# Fitting a minibinder to a bacterial DUF503 protein

The site on this bacterial DUF503 domain-containing protein mixes two kinds of chemistry. Its helices and loops present aromatic and aliphatic side chains right beside arginines, amides and other polar groups. A binder has to cover the greasy patches without leaving their polar neighbours stripped of water and short of partners.

Target sequence: MGSSVFEVGDARLSDWTSRRRAATPPETKAVHVGTLEVGLAVHAAQSLKDRRRSVESLKRRIRNTFNAAVADLDDDPVPGRARIGVSCVSNDPRRLDAQMRAILEFIERVHLDLEVTDDAIEIIHL

The starting design is a minibinder of 78 residues in three helices: SEEEEAFFAGFTALFAEFYRLVRENDDWPPVEGEAREEFTLDQLIGAILQVLNMPEFSEETKAKLREFLRQVEEELAQ

Predicted starting complex, target first:
């Protein structure tokens, strides 16, 4: 099976299938949980309604892009700021770390009206 | 333009192969009803970003993906 459908680079997408040939080391735990906490400035928000619209749009885009759960972490929201939490599970902690970092970078790139002000990523081995 | 159409045709093919590989790994969100050879642009961006953060991909591959991502973002800014 080749990558004859298209060319992006050398052996390009077939590089990604090489996982089935490489053995990964055994994990000491079966379940890993990644968490990302993100503080956001909501630049276009003049009201709590504007804030909610922007934050809910971002949450939906994250859920539609990644296999992730997303929550609004504010108890008492104010216009102009938000805090969200994201979590993922995996059996591969390095892939999970890559996923959490990809989610953060996605947030930074795809929402022009939201700015990341702080972030924290944690991988929890259960 | 013809160049833009060729770019997006290659983009569609890349979507199809990347989507296939990602679904085999179970780490990506399920895509119902639209599962065949289509990604949203968000999904493509997310997948590229994940590859860029994974150590098992070569820097040559990552450099090409970074350039591709820049081109995609430049087209969206127009």
């Amino acid at each position: 099976m080749g990558s004859s459908v298209f060319e992006v680079g050398d052996a390009r997408l077939s590089d990604w299938t090489s996982r089935r040939r490489a053995a990964t080391p055994p994990e000491t735990k079966a379940v890993h949980v990644g968490t990302l906490e993100v503080g956001l400035a909501v630049h276009a928000a003049q009201s709590l309604k504007d804030r909610r619209r922007s934050v809910e749009s971002l949450k939906r885009r994250i859920r539609n892009t990644f296999n992730a759960a997303v929550a609004d972490l504010d108890d008492d929201p104010v216009p102009g700021r938000a805090r969200i939490g994201v979590s993922c599970v995996s059996n591969d902690p390095r892939r999970l770390d890559a996923q959490m970092r990809a989610i953060l970078e996605f947030i930074e790139r795809v929402h022009l009206d939201l700015e990341v002000t702080d972030d924290a990523i944690e991988i929890i081995h259960l | 333009s013809e160049e833009e159409e060729a770019f997006f045709a290659g983009f569609t093919a890349l979507f199809a192969e990347f989507y296939r590989l990602v679904r085999e790994n179970d780490d990506w969100p399920p895509v119902e009803g639209e599962a065949r050879e289509e990604f949203t642009l968000d999904q493509l961006i997310g997948a590229i970003l994940q590859v860029l953060n994974m150590p098992e991909f070569s820097e040559e591959t990552k450099a090409k993906l970074r350039e591709f991502l820049r081109q995609v973002e430049e087209e969206l800014a127009q």

Every structure here is predicted, and every binding outcome is computed rather than measured. A script chooses the swaps, and each variant is compared with its parent, the best design so far. Swap positions always refer to the binder, and swaps carry forward only when a variant becomes the parent.

## The helices and the loop at position 57

The first variant swaps F to W at position 57, in the loop after helix 2, where the phenylalanine rests against target W16. It scores level with the parent. The tryptophan meets the same residue, which suggests that either ring serves. The starting design remains the parent.

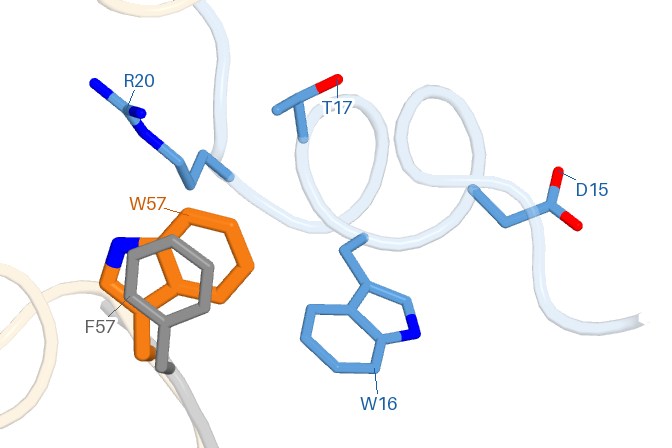
F to W at position 57 near target D15, W16 and T17, with the old side chain in gray, the new one in orange and target residues in blue. Dashes in these pictures mark polar contacts in a single prediction; the text counts only contacts that most of the models share.

In helix 1, R to Y at position 20 replaces an arginine that has no lasting contact with the target. The variant is a poorer predicted binder. It has no reliable placement on the target, and the contacts do not explain why.

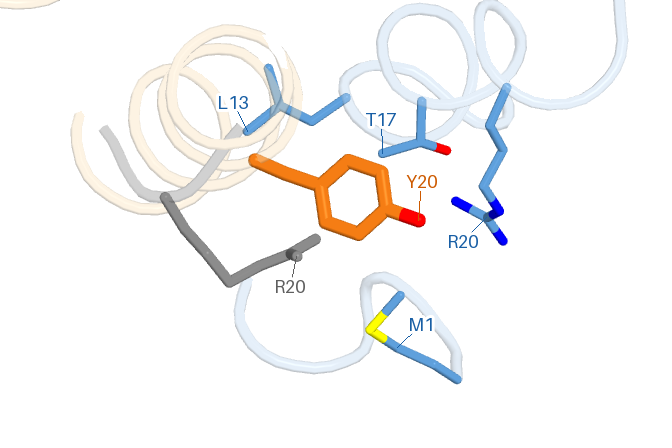
R to Y at position 20, overlaid on the parent's pose near target L13, T17 and R20.

Three swaps come together: E to L at position 17, D to Q at position 42 and F to G at position 57. Binder E17 has no regular partner, D42 in helix 2 forms a salt bridge with target R61 and touches target F106, and binder F57 covers target W16. The variant scores far below the parent, with no clear binding mode. Losing a charge pair or an aromatic contact could each matter, but their effects cannot be separated.

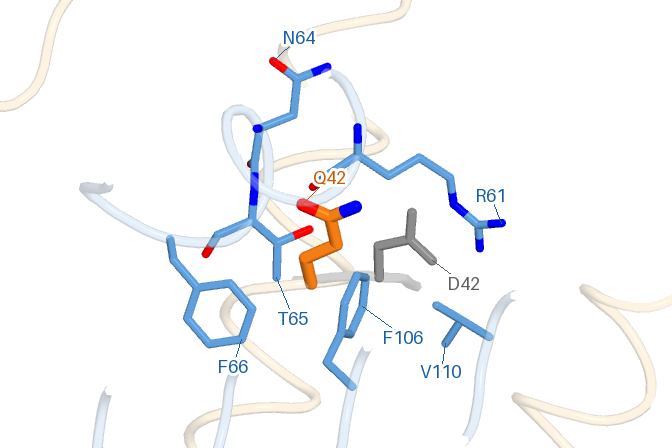
D to Q at position 42, overlaid on the parent's pose near target R61 and F106.

In helix 2, G to K at position 46 adds a side chain where glycine just brushes target T65, F66, A102 and F106. The swap is predicted to be severely damaging. No dependable complex emerges, probably because the helix lies too close to this largely nonpolar surface to admit a long, charged residue.

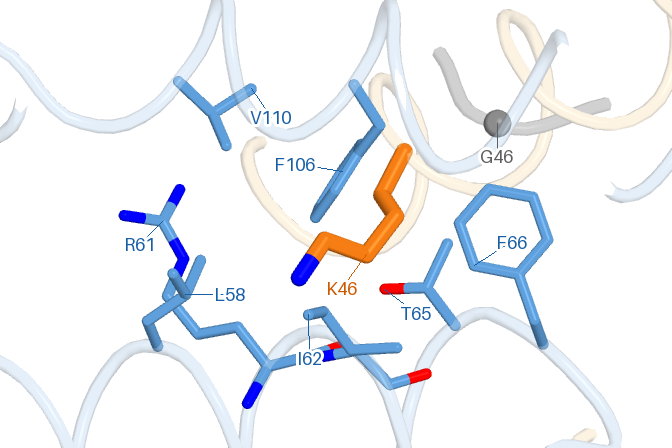
G to K at position 46, overlaid on the parent's pose near target T65, F66 and F106.

E to R at position 17 reverses a helix 1 charge with no steady partner, while D to S at position 27 removes a loop aspartate that lies against target R95 and pairs with its charge. By the score, the result is far inferior. Its pose is uncertain. Both swaps make the binder more positive, which may suit this arginine-rich site poorly.

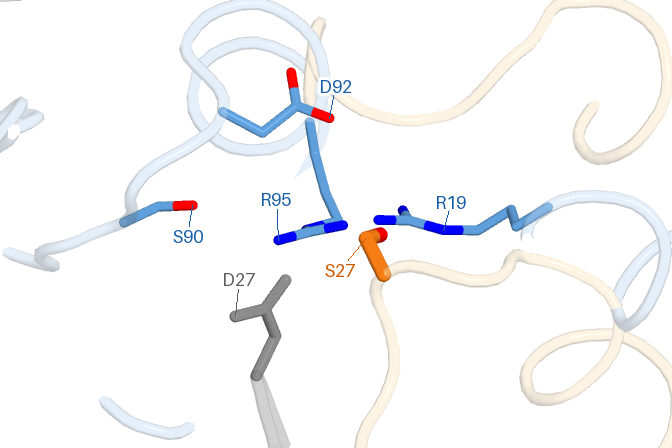
D to S at position 27, overlaid on the parent's pose near target D92 and R95.

Helix 3 takes K to R at position 64 and L to V at position 69. The lysine has no settled contact, and the leucine leans on target R109. Together the swaps are predicted to be harmful, and the binder's placement becomes doubtful. Valine's shorter reach and lower helix propensity could contribute, though neither swap is tested alone.

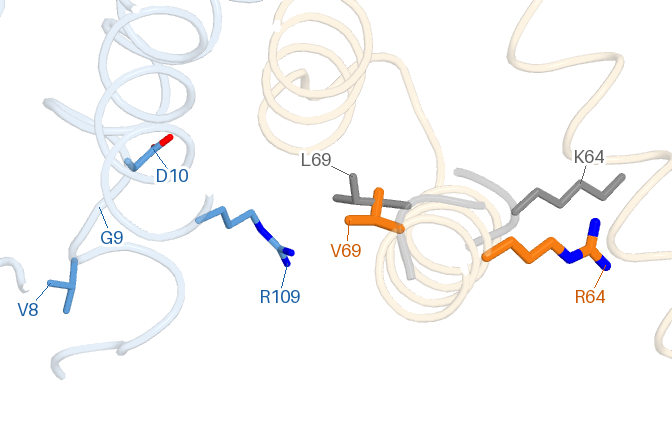
K to R at position 64 and L to V at position 69, with target V8, G9, D10 and R109.

Another variant combines L to E at position 21, Q to N at position 43 and F to A at position 57. The helix 1 leucine touches target L13, the helix 2 glutamine hydrogen-bonds to the backbone of target N64, and the phenylalanine meets target W16. This is a much poorer predicted binder, with no well-defined pose. Weakened nonpolar packing and a shortened hydrogen-bonding side chain are both plausible causes.

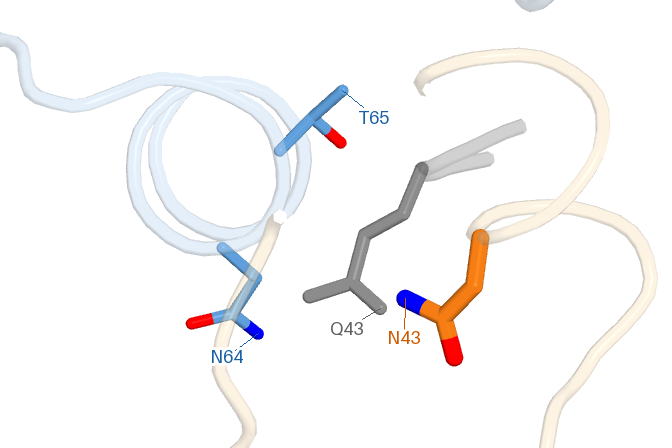
Q to N at position 43, overlaid on the parent's pose near target N64 and T65.

## Helix 2 and the loop before it

Q to M at position 50 changes a helix 2 residue that lies against target Q99. The variant scores above the parent and takes its place. Methionine keeps that contact, and a nonpolar side chain of similar length is probably cheaper to bury than an amide.

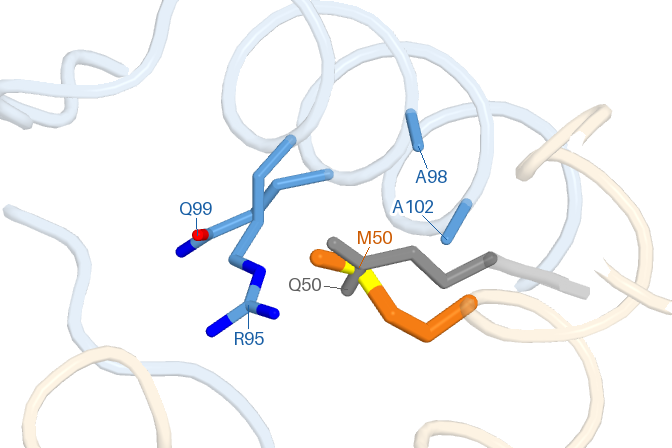
Q to M at position 50, with target R95, A98, Q99 and A102.

P to F at position 29 comes with I to A at position 45. The loop proline sits on target T65 and F66, while the helix 2 isoleucine grazes target F106. The pair is predicted to be advantageous, and this variant becomes the parent.

The phenylalanine only skims target T65 and N67, and the alanine makes no lasting contact, but the pose shifts. Binder D27 and W28 gain backbone hydrogen bonds with target N67, binder P30 settles against target N64, and binder D27 loses its packing against target R95. The benefit may come from this reseating of the loop, which cannot be assigned to either swap.

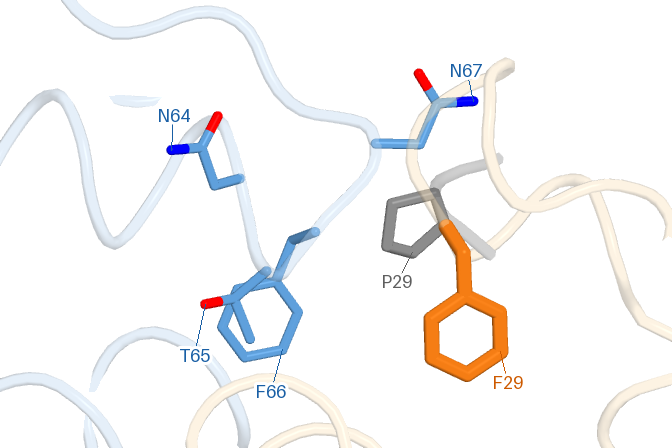
P to F at position 29, with target N64, T65, F66 and N67.

Over in helix 1, F to L at position 7 alters a residue without a steady target partner. The swap is predicted to be harmless but brings no gain, so it is not kept. Leucine likewise stays out of the interface, which may be why little changes.

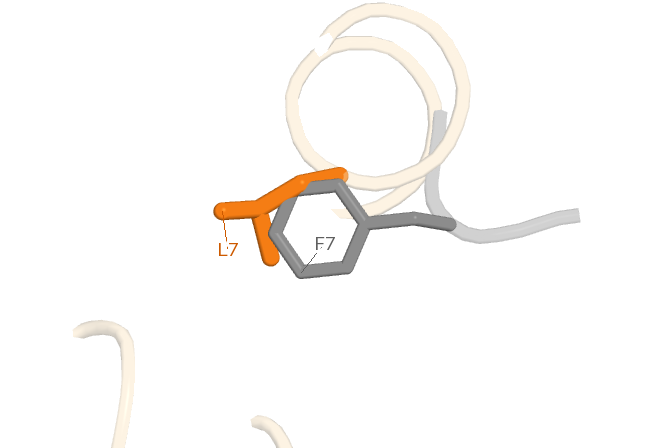
F to L at position 7, with no target residue close enough to draw.

G to Q at position 46 replaces the glycine that lightly touches target T65, F66, A102 and F106. The variant scores far below the parent and cannot be placed with confidence. Since neutral glutamine fares as lysine does, bulk is a likelier cause than charge alone.

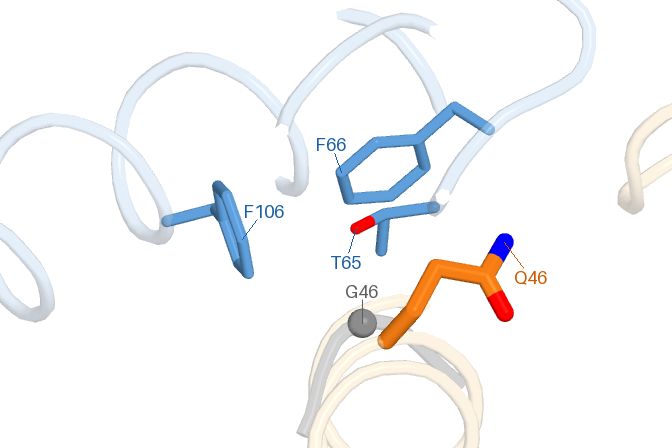
G to Q at position 46, overlaid on the parent's pose near target T65, F66 and F106.

One turn along helix 2, L to E at position 49 replaces a leucine nestled among target A102, E105, F106 and R109. This is predicted to be very harmful. No convincing complex remains, presumably because a carboxylate is costly to bury there and may be repelled by target E105.

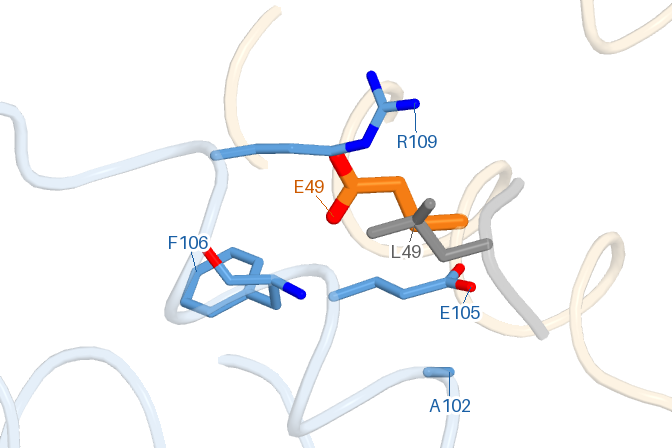
L to E at position 49, overlaid on the parent's pose near target A102, E105, F106 and R109.

F to L at position 7 returns alongside W to I at position 28 and M to Y at position 50. Binder F7 has no regular contact. The loop tryptophan shares a backbone-to-backbone hydrogen bond with target N67 and rests on target R95, while the methionine now touches target Q99 and A102. Superior by the score, this variant becomes the parent with all three swaps.

The pose shifts again. The isoleucine keeps the tryptophan's contacts and adds packing and a backbone hydrogen bond with target Q99, and the tyrosine spans target W16, A98 and Q99. Binder D26 takes over from D27 in bonding to target N67, and binder F57 reaches target L13. A closer joint fit at positions 28 and 50 is a reasonable explanation, although neither swap is isolated.

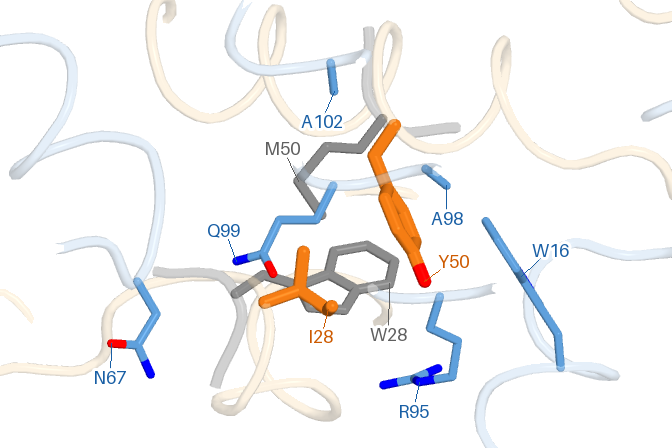
W to I at position 28 and M to Y at position 50, with the earlier binder overlaid on the variant's pose near target W16, N67, R95 and Q99.

## Helix 2 and its flanking helices

R to E at position 23, a helix 1 site with no stable contact, accompanies G to Q at position 46, where glycine still skims target T65, F66, A102 and F106. The variant is a far poorer predicted binder, and its placement is unresolved. Crowding by the glutamine could account for this, given its earlier effect alone.

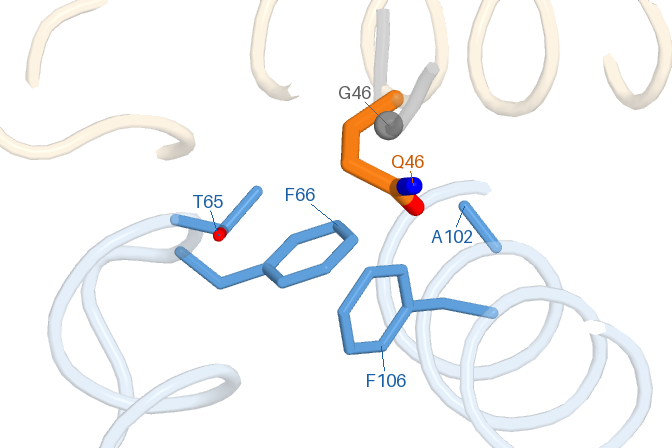
G to Q at position 46, with target T65, F66, A102 and F106.

T to P at position 12 is paired with G to Q at position 46. The helix 1 threonine has no steady partner, and the glycine brushes the same four target residues. The combination is predicted to be highly damaging and yields no trustworthy pose. Proline may disturb the helix, but the glutamine is probably sufficient.

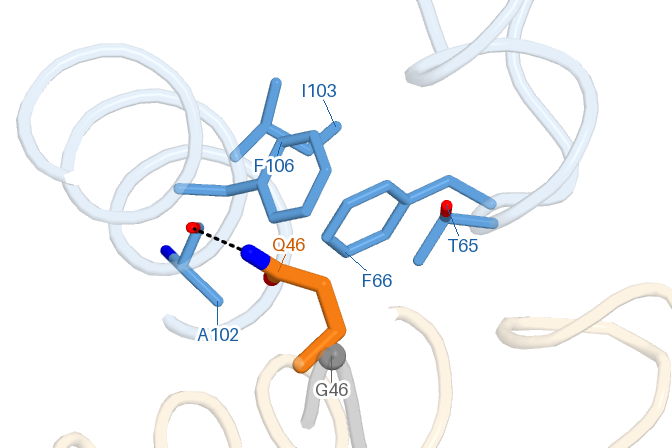
G to Q at position 46, with target T65, F66, A102, I103 and F106.

The next variant has L to I at position 21, Y to F at position 50 and L to V at position 65. In the parent, binder L21 touches target W16, the tyrosine covers target W16, A98 and Q99, and binder L65 in helix 3 has no lasting contact. The set is predicted to be tolerated, scoring about the same, so the parent stays.

The isoleucine meets target L13, S14 and T17, the phenylalanine lies on target R95, A98 and Q99, and the valine grazes target L13. Binder E17 gains hydrogen bonds to target S14. The tyrosine hydroxyl seems dispensable, unless the other changes offset its loss.

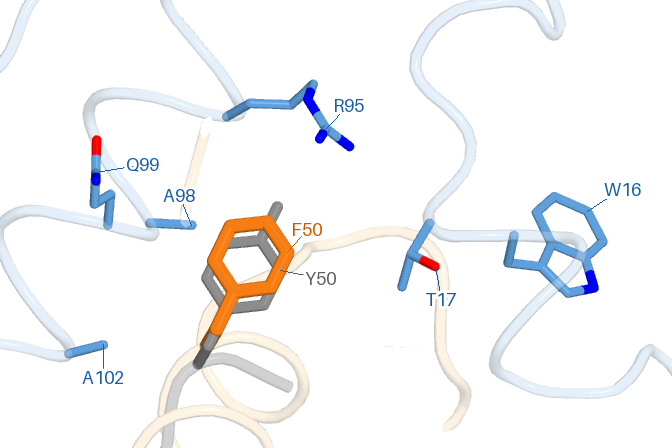
Y to F at position 50, with target W16, R95, A98 and Q99.

G to Q at position 46 appears with E to A at position 75. The glycine lightly contacts the patch around target F66 and F106, and the helix 3 glutamate has no regular partner. This variant is greatly inferior by the score and lacks a clear binding mode, again most likely through bulk at position 46.

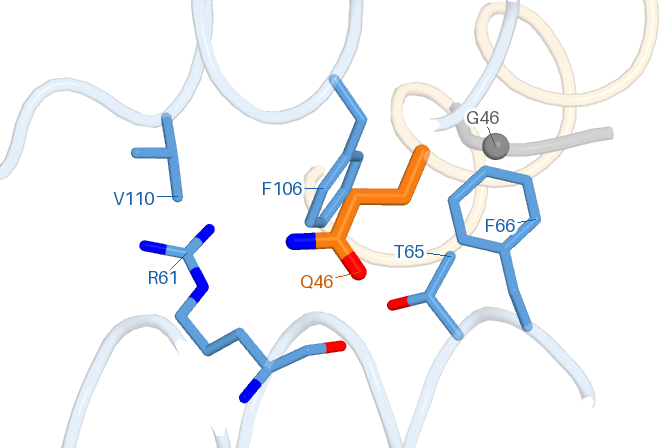
G to Q at position 46, overlaid on the parent's pose near target R61, T65, F66 and F106.

Near the end of helix 3, L to M at position 76 replaces a leucine with no consistent target contact. The variant scores on a par with the parent and is not kept. Methionine just reaches target R61, apparently too lightly to matter.

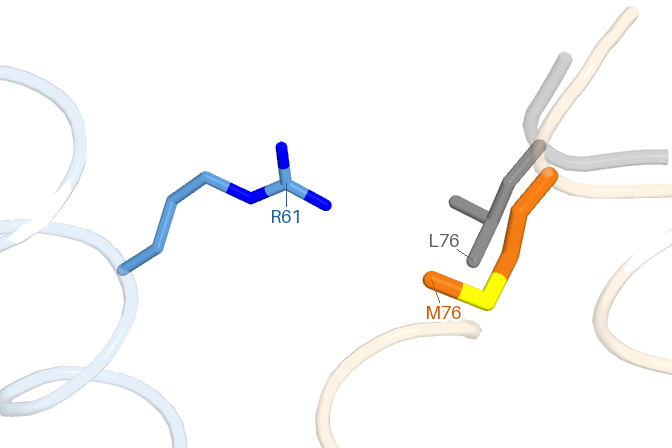
L to M at position 76, with target R61.

E to D at position 32, G to Q at position 46 and A to G at position 47 alter the loop and helix 2. Of the old residues, only the glycine regularly meets the target, brushing its T65, F66, A102 and F106. The variant scores far below the parent, with no reliable pose. A glycine next door does not appear to make room for the glutamine, and it may also loosen the helix.

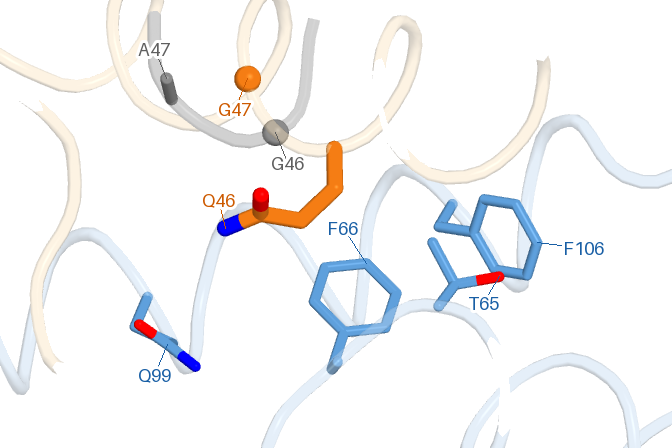
G to Q at position 46 and A to G at position 47, with target T65, F66, Q99 and F106.

## The whole interface

The best design overall is a far better predicted binder than the start, with a confidently modelled interface. It differs from the start by carrying L7, I28, F29, A45 and Y50.

Final sequence: SEEEEALFAGFTALFAEFYRLVRENDDIFPVEGEAREEFTLDQLAGAILYVLNMPEFSEETKAKLREFLRQVEEELAQ

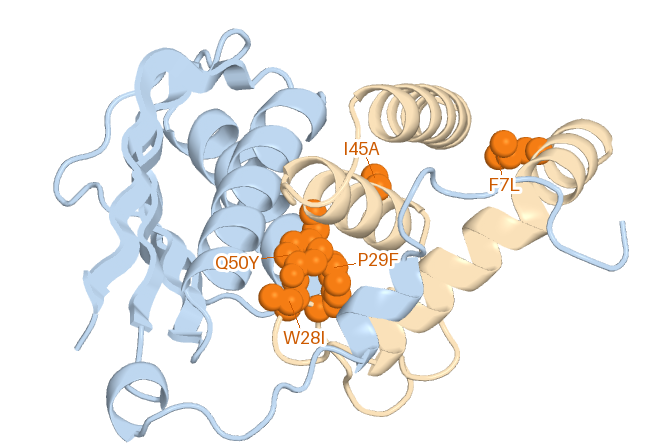
The final complex, with the target in pale blue, the binder in pale orange and side chains that differ from the start as orange spheres.

The predictions favor a helix 2 that lies close against the target, with glycine at position 46 and nonpolar leucine at position 49. At position 50, methionine is preferred to glutamine, and tyrosine or phenylalanine fits in the combinations tried. The favored loop, with I28 and F29, bonds through its backbone to target N67 and Q99. Binder F18, L21, V51, M54 and F57 form a nonpolar cover over target L13 and W16, and tryptophan also serves at position 57.

In the model, binder D27, D42 and E73 pair with target R95, R61 and R109 respectively, while binder Q43 and N53 hydrogen-bond to target N64 and E105, though none of these is tested alone. The predictions argue most clearly against long side chains such as lysine or glutamine at position 46 and a negative charge at position 49. They also disfavor tyrosine at position 20 and, on the weaker evidence of combined swaps, losing the acids at positions 27 and 42 or the ring at position 57.